Fitting a nanobody to phosphoribosyl-AMP cyclohydrolase

An exposed strand flanked by lysines poses a mixed chemical problem. Its backbone offers hydrogen bonds that depend on precise geometry, while the side chains around it range from greasy to charged. That was the site facing this nanobody on phosphoribosyl-AMP cyclohydrolase. The structures and binding effects here are model predictions, and experiments might show something different.

Target sequence: MNKLSDYITFNSDGLVPVIAQEYKSNIVLMLAYASKEALDYTVETGKATYFSRSRNKIWCKGEESGNYQQIVDIRIDCDNDTVLYIVKLMGLKAACHTGHKSCFYTSYKENSLIENDKKLYFSPEDVYKK

Starting nanobody: QLQLQESGPGLVKPSETLSLTCTVSGGSVTDDKYVWGWIRQPPGKGLEWIGHIFYDLDADYNPSLENRVTISVDTSKNQFSLKLSSVTAADTAVYYCARLRIINMRIDHRGQGTLVTVSS

Computed backbone of the complex, before any changes:
């Protein structure tokens, strides 16, 4: 039986782009990169794991803080060169180090960059609490 | 080894609250690999998802039922429960508790089911 990483076409640096999307709300949370090792660790632990250039190693986001991303599903694009993590946010339920739920909180509008959600751009608590 | 056992009244009057408990043995309701759910099958119809609760106590409900349903966990008794308020005859069904693997949200165990009839 093959591992997830056996199906992936990695780039020349041995990495694959990974999109994280929130379970249920479908909000796109972040984009990062994963090595073979990061993908293997993700499957083994069920916790979203990426490759950190600053640490030059795999990085299980939020593992020590409890603000990790619990894997609910893993999908691969049609060319096998992009991975999608469908995740439930744990702990403080924010994917971005800025405290925003999503790293994509800035919009390009009318030739300017406008912060489209300063705190809770979507009402994620209303979605999870209903 | 794992066992899921539904319990609760088999007859509920219209407008009242249906209340069921699932007792888990051979496993733990706090296990971070699993999600705990309720499904039902009305007479002559297919299975209908009611809702499920994650180990962090966050719950998801079927939109058609979400205004009337609450799922909760009692970790001290290793149980999880269903409350469905304002019931009508349409809520008559066999109710099952279930364990789902959090990966792919796949049911891996289901209880035997308990018939709940809503009738005067």
């Amino acid at each position: 039986m093959n591992k997830l990483s056996d199906y992936i076409t990695f780039n020349s640096d041995g990495l694959v782009p990974v999109i994280a999307q929130e379970y249920k709300s479908n909000i796109v949370l972040m984009l990062a990169y994963a090595s073979k090792e990061a993908l293997d660790y993700t499957v083994e632990t069920g916790k979203a794991t990426y490759f950190s250039r600053s640490r030059n190693k795999i990085w299980c986001k939020g593992e020590e803080s409890g603000n990790y991303q619990q894997i609910v599903d893993i999908r691969i694009d049609c060319d096998n060169d992009t991975v999608l993590y469908i995740v439930k946010l744990m702990g403080l339920k924010a994917a971005c180090h800025t405290g925003h739920k999503s790293c994509f909180y800035t919009s390009y509008k009318e030739n300017s960059l406008i912060e489209n959600d300063k705190k809770l751009y979507f009402s994620p608590e209303d979605v999870y609490k209903k | 080894q794992l066992q899921l056992q539904e319990s609760g009244p088999g007859l509920v009057k219209p407008s009242e609250t249906l209340s069921l408990t699932c007792t888990v043995s051979g496993g733990s309701v706090t296990d971070d690999k699993y999600v705990w759910g309720w499904i039902r099958q009305p007479p002559g119809k297919g299975l209908e998802w009611i809702g499920h609760i994650f180990y962090d106590l966050d719950a998801d409900y079927n939109p058609s039922l979400e205004n009337r349903v609450t799922i909760s966990v009692d970790t001290s008794k290793n149980q999880f429960s269903l409350k469905l308020s304002s019931v009508t005859a349409a809520d008559t069904a066999v109710y099952y508790c279930a364990r789902l693997r959090i990966i792919n949200m796949r049911i891996d165990h289901r209880g035997q089911g308990t018939l709940v009839t809503v009738s005067s």

Residues are numbered sequentially along each chain, with no antibody numbering scheme. At the start, the binder's CDR2 loop supplied the charge: Asp56 paired with target Lys88 and Lys93, Asp58 with Lys88, and Asp60 with Lys24. Binder Phe54 and Tyr55 added aromatic packing. CDR3, from Ile102 to Met105, lay along the target strand at Gln70, Ile71 and Val72. Each variant was made from the best design so far, the baseline, and compared with it.

The first variant combined D58I, Y61W and N104M, and predicted affinity decreased sharply. Binder Asp58 gave up the charge that paired with target Lys88, while Tyr61 had made no consistent contact. Binder Asn104 had bonded to target Val72 through its backbone, which methionine could in principle still do. The variant could not be placed reliably on the target, so its new contacts were unknown.

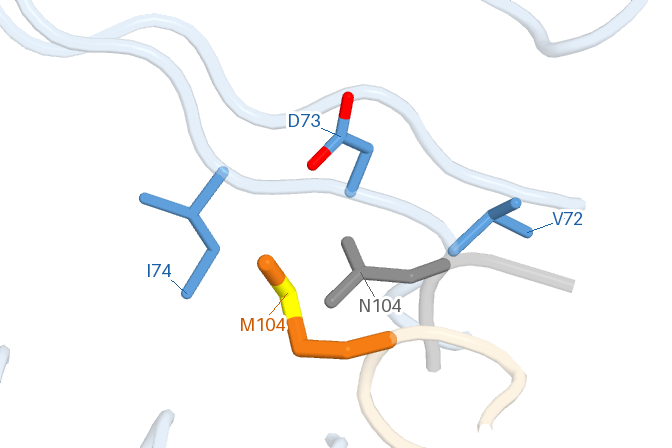
N104M is shown near target Val72, Asp73 and Ile74, with the old side chain gray, the new one orange and target residues blue. In every panel, a dashed line is a polar contact in that particular model; the text goes by what most predictions agree on, which may be fewer bonds.

With I102Y and N104Y, the modelled interaction got much weaker. Binder Ile102 had rested against target Gln70, close to the backbone bond at Val72. Two large rings may have crowded the loop against the strand, though there was no dependable structure to confirm this.

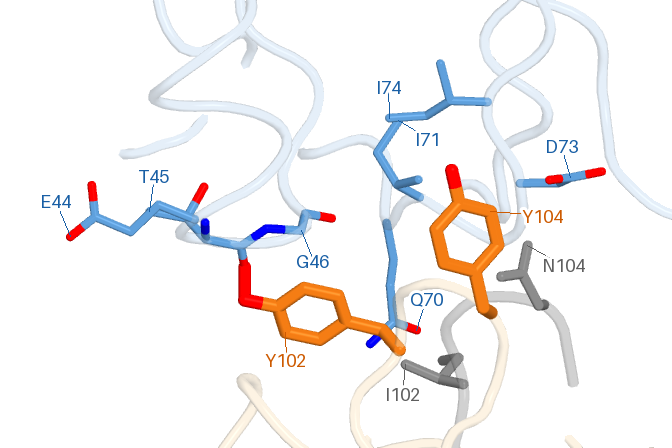
I102Y and N104Y appear with target residues including Gln70, Ile71 and Asp73.

F54Y, Y61R and N104L together were predicted to be strongly deleterious. Binder Phe54 had packed against target Tyr23 and Lys88, where an added hydroxyl might be awkward to bury. With three replacements and no clear binding geometry, the cause stayed open.

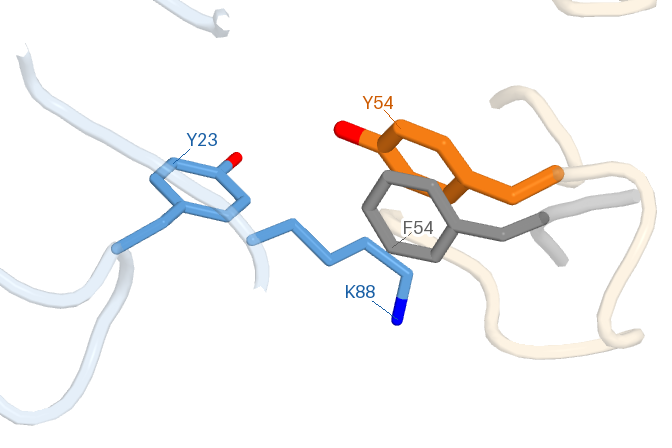
F54Y is drawn beside target Tyr23 and Lys88.

Pairing D32L with I102F brought a large decrease in predicted affinity. Binder Asp32, in CDR1, had only grazed target Gln70, the residue that Ile102 leaned on. The complex became uncertain, suggesting that extra hydrophobic bulk around this polar side chain was not enough to make a fit.

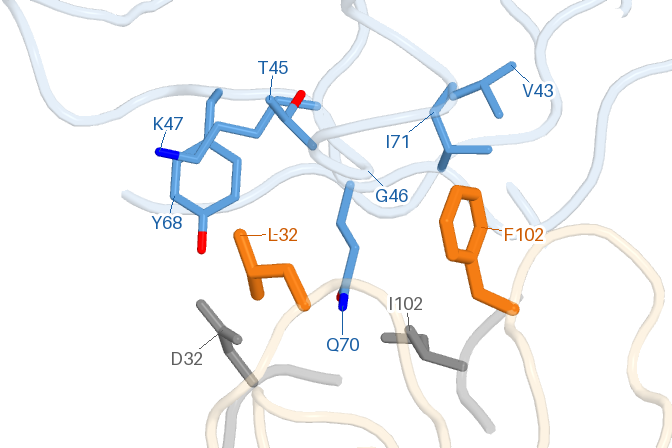
D32L and I102F are shown with target residues including Lys47, Tyr68 and Gln70.

D58V and D60L made the modelled interaction far weaker. Both exchanged a carboxylate for a hydrocarbon, ruling out their salt bridges to target Lys88 and Lys24. Lost charge pairing was a plausible explanation, although no trustworthy arrangement emerged.

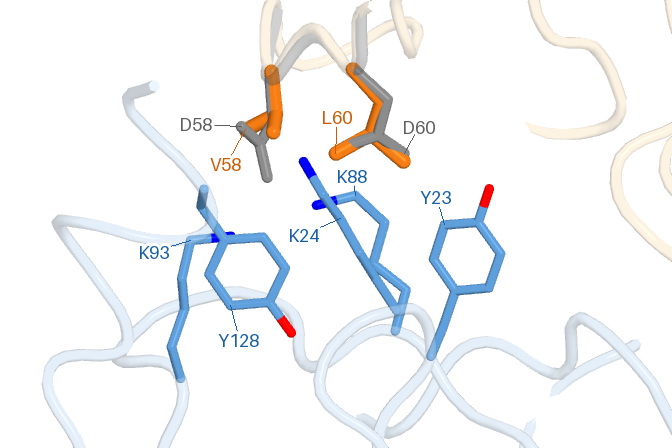
D58V and D60L are laid onto the earlier design's pose near target Tyr23, Lys24, Lys88 and Lys93.

Next came F54Y with I103Y, and predicted affinity fell steeply. Binder Ile103 had touched target Ile71, in a space that may not have suited a ring. The new contacts could not be resolved, and since F54Y again had company, its own cost was unknown.

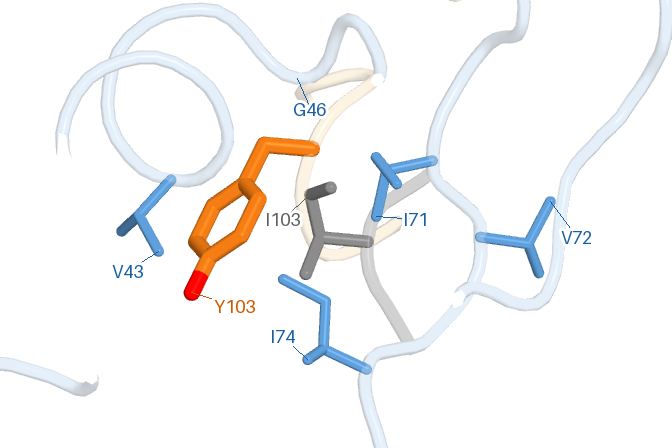
I103Y appears with target residues including Ile71, Val72 and Ile74.

D60T and I102V were predicted to be highly deleterious. Threonine could not reproduce binder Asp60's salt bridge to target Lys24, and valine offered target Gln70 less surface than isoleucine. Either might explain why the nanobody found no settled position.

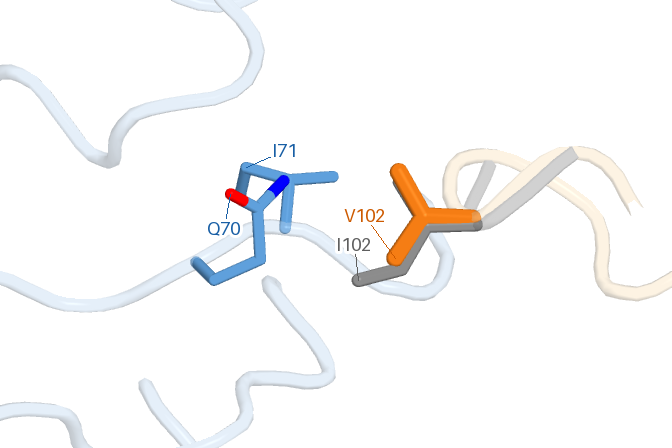
I102V is overlaid on the earlier design's pose beside target Gln70 and Ile71.

When D60E was combined with I102T, the modelled interaction weakened greatly. Glutamate kept the charge facing target Lys24 but lengthened its reach, while threonine kept isoleucine's branching beside target Gln70 and added a hydroxyl. No reliable complex resulted, and the old contacts did not explain so large a loss.

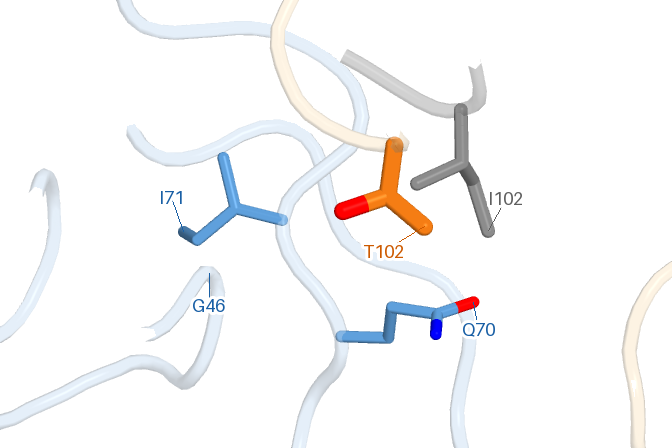
I102T is shown with target Gly46, Gln70 and Ile71.

D32Y plus F54I decreased predicted affinity by a wide margin. The pair added a ring at the binder's glancing contact with target Gln70 and removed the one lying against target Tyr23 and Lys88. Losing that flat surface may have mattered, but the variant's placement was too uncertain to tell.

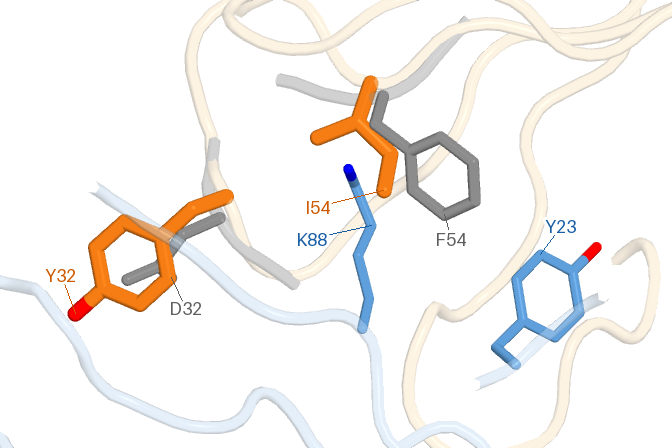
D32Y and F54I are superimposed on the earlier design's pose, with target Tyr23 and Lys88.

With N104G and M105L, the modelled interaction got stronger. Binder Gly104 kept the backbone hydrogen bond to target Val72, showing that this contact needed no side chain. Leu105 packed against Val72 as methionine had, and also reached target Tyr23. Glycine's flexibility or leucine's wider contact could have helped. Both replacements were carried into the new baseline.

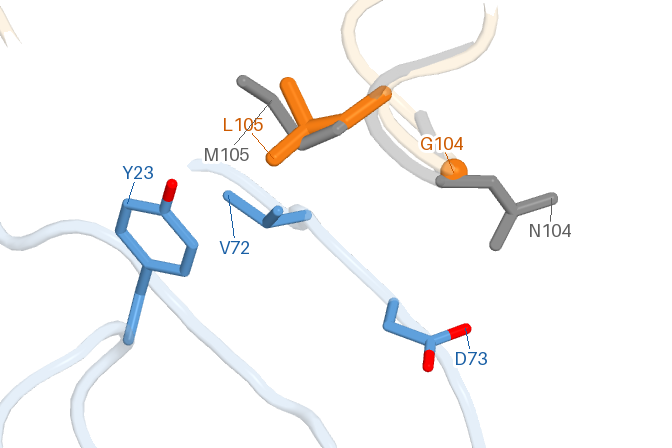
N104G and M105L are drawn with target Tyr23, Val72 and Asp73.

On that baseline, D32M and D60E were predicted to be strongly deleterious. Binder Asp32 had still only brushed target Gln70, while Asp60 had hydrogen-bonded to target Tyr23 and paired with Lys24. Both side chains grew longer, but without a credible bound structure the reason for the loss was unclear.

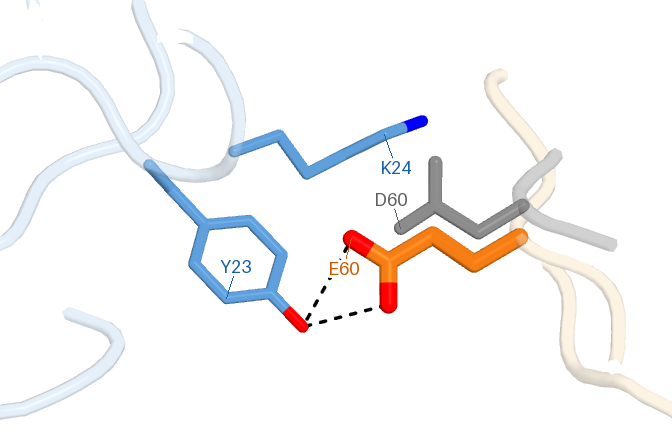
D60E appears beside target Tyr23 and Lys24.

K33R with I103L lowered predicted affinity sharply. Binder Lys33 had hydrogen-bonded to the backbone of target Thr45, and Ile103 had sat against target Ile71. The replacements preserved charge and hydrophobicity, so altered shape was a possible cause, though no definite new contacts were available to check.

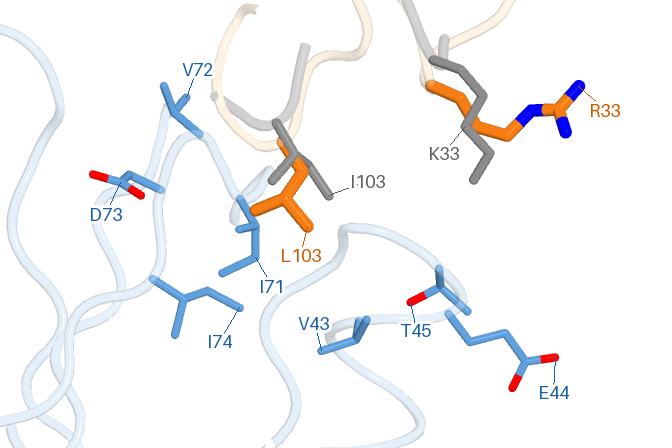
K33R and I103L are shown with target residues including Thr45, Ile71 and Ile74.

K33R with I102S was predicted to be roughly neutral. Binder Ser102 stayed against target Gln70 and added a hydrogen bond to the Ile71 backbone, while binder Asp32 gained bonds to target Lys47, Tyr68 and Gln70. In exchange, Arg33 touched target Thr45 without lysine's hydrogen bond. Binder His52 also lost its bond to target Tyr23, and binder Tyr55 its bonds to Tyr68 and Gln70. Gains and losses apparently cancelled, and the baseline stayed unchanged.

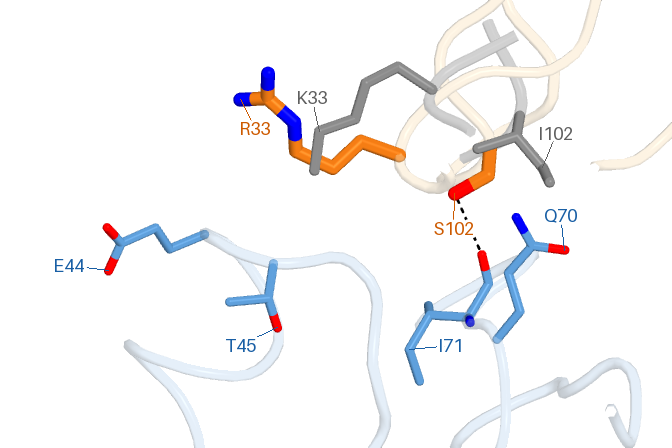
K33R and I102S are drawn with target Glu44, Thr45, Gln70 and Ile71.

Y55W and D56W left the modelled interaction much weaker. Both original binder residues had packed against target Met90, with Tyr55 also bonding to target Tyr68 and Gln70, and Asp56 to Lys88 and Lys93. The tryptophans removed a hydroxyl and a charge while adding bulk, which may be why no convincing complex formed.

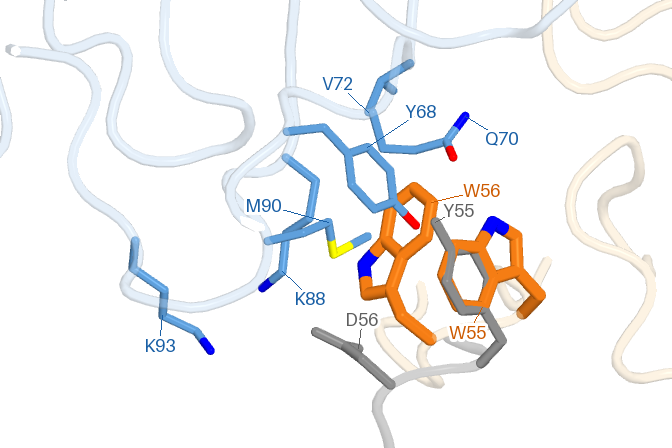
Y55W and D56W appear with target residues including Tyr68, Lys88, Met90 and Lys93.

D32M, D60E and I102S together increased predicted affinity. Binder Met32 packed against target Lys47, Tyr68 and Gln70, and bonded to Gln70 through its own backbone. Glu60 kept aspartate's contacts with target Tyr23 and Lys24, and Ser102 again bonded to the target's Ile71 backbone. Binder Lys33 gained packing against target Glu44 and Thr45, and the backbone of binder Tyr34 bonded to Gln70, although binder His52 and Tyr55 again lost their hydrogen bonds.

D32M and D60E had fared badly on this same baseline, so I102S made the difference in this combination. Perhaps the small serine let CDR1 settle closer to the target, where methionine could be useful. All three replacements were carried forward.

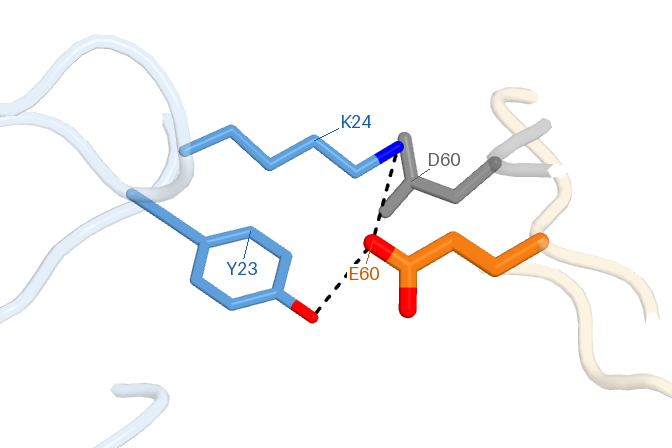
D60E is shown with target Tyr23 and Lys24.

L57G and I103L produced a large increase in predicted affinity. Binder Leu103 packed against target Asp73 and Ile74, whereas isoleucine had met Ile71. Binder Phe54 gained contact with target Gln70 and Val72, and Ser102 added a hydrogen bond to Gln70. Binder position 57 made no lasting contact before or after, so any effect of glycine was probably through loop shape. I103L had accompanied a large loss earlier, suggesting that its value depended on the surrounding sequence. Both replacements were kept.

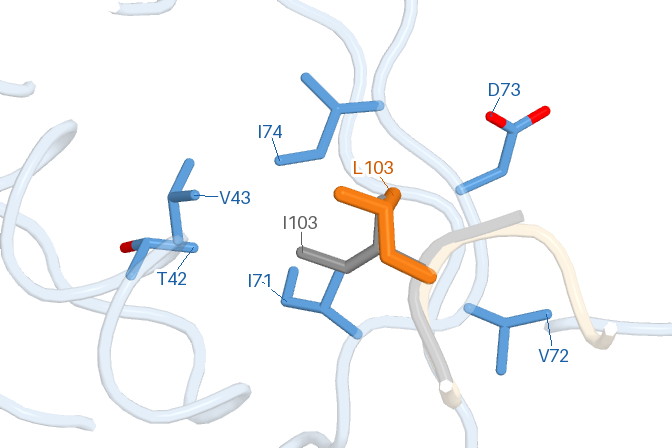
I103L is drawn with target residues including Ile71, Asp73 and Ile74.

That variant was the best overall, with a confidently modelled interface and far higher predicted affinity than the start. It carried D32M, L57G, D60E, I102S, I103L, N104G and M105L.

Final nanobody: QLQLQESGPGLVKPSETLSLTCTVSGGSVTDMKYVWGWIRQPPGKGLEWIGHIFYDGDAEYNPSLENRVTISVDTSKNQFSLKLSSVTAADTAVYYCARLRSLGLRIDHRGQGTLVTVSS

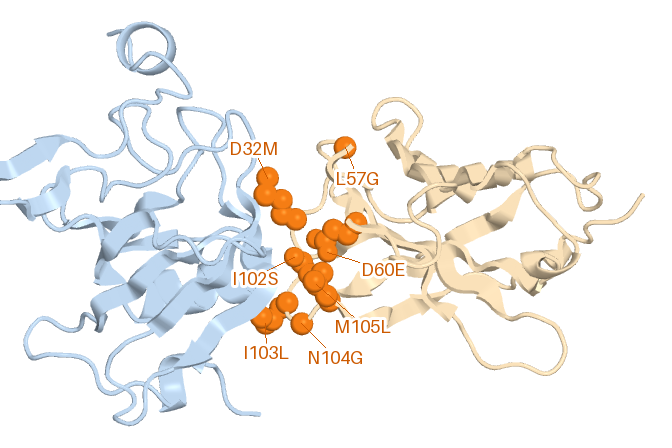
The whole final complex shows the target in pale blue and the binder in pale orange, with side chains that differ from the start as orange spheres.

The predictions favored a binder that followed the target strand with alternating small and aliphatic residues: Ser102 and Gly104 bonding to its backbone, and Leu103 and Leu105 packing alongside. In CDR2, they favored acids at 56, 58 and 60 facing the target's lysines, Phe54 against target Tyr23, and Tyr55 against target Met90. In CDR1, Met32 suited the patch at target Lys47, Tyr68 and Gln70 when Ser102 was present, supported by Lys33 and the Tyr34 backbone.

They disfavored variants that removed the CDR2 acids, replaced Phe54 or put aromatic rings at binder positions 102 to 104. Because those replacements always came in groups, the warnings apply most firmly to the combinations tried. Overall, the models preferred paired charges at the lysines and little bulk where the binder met the target's backbone.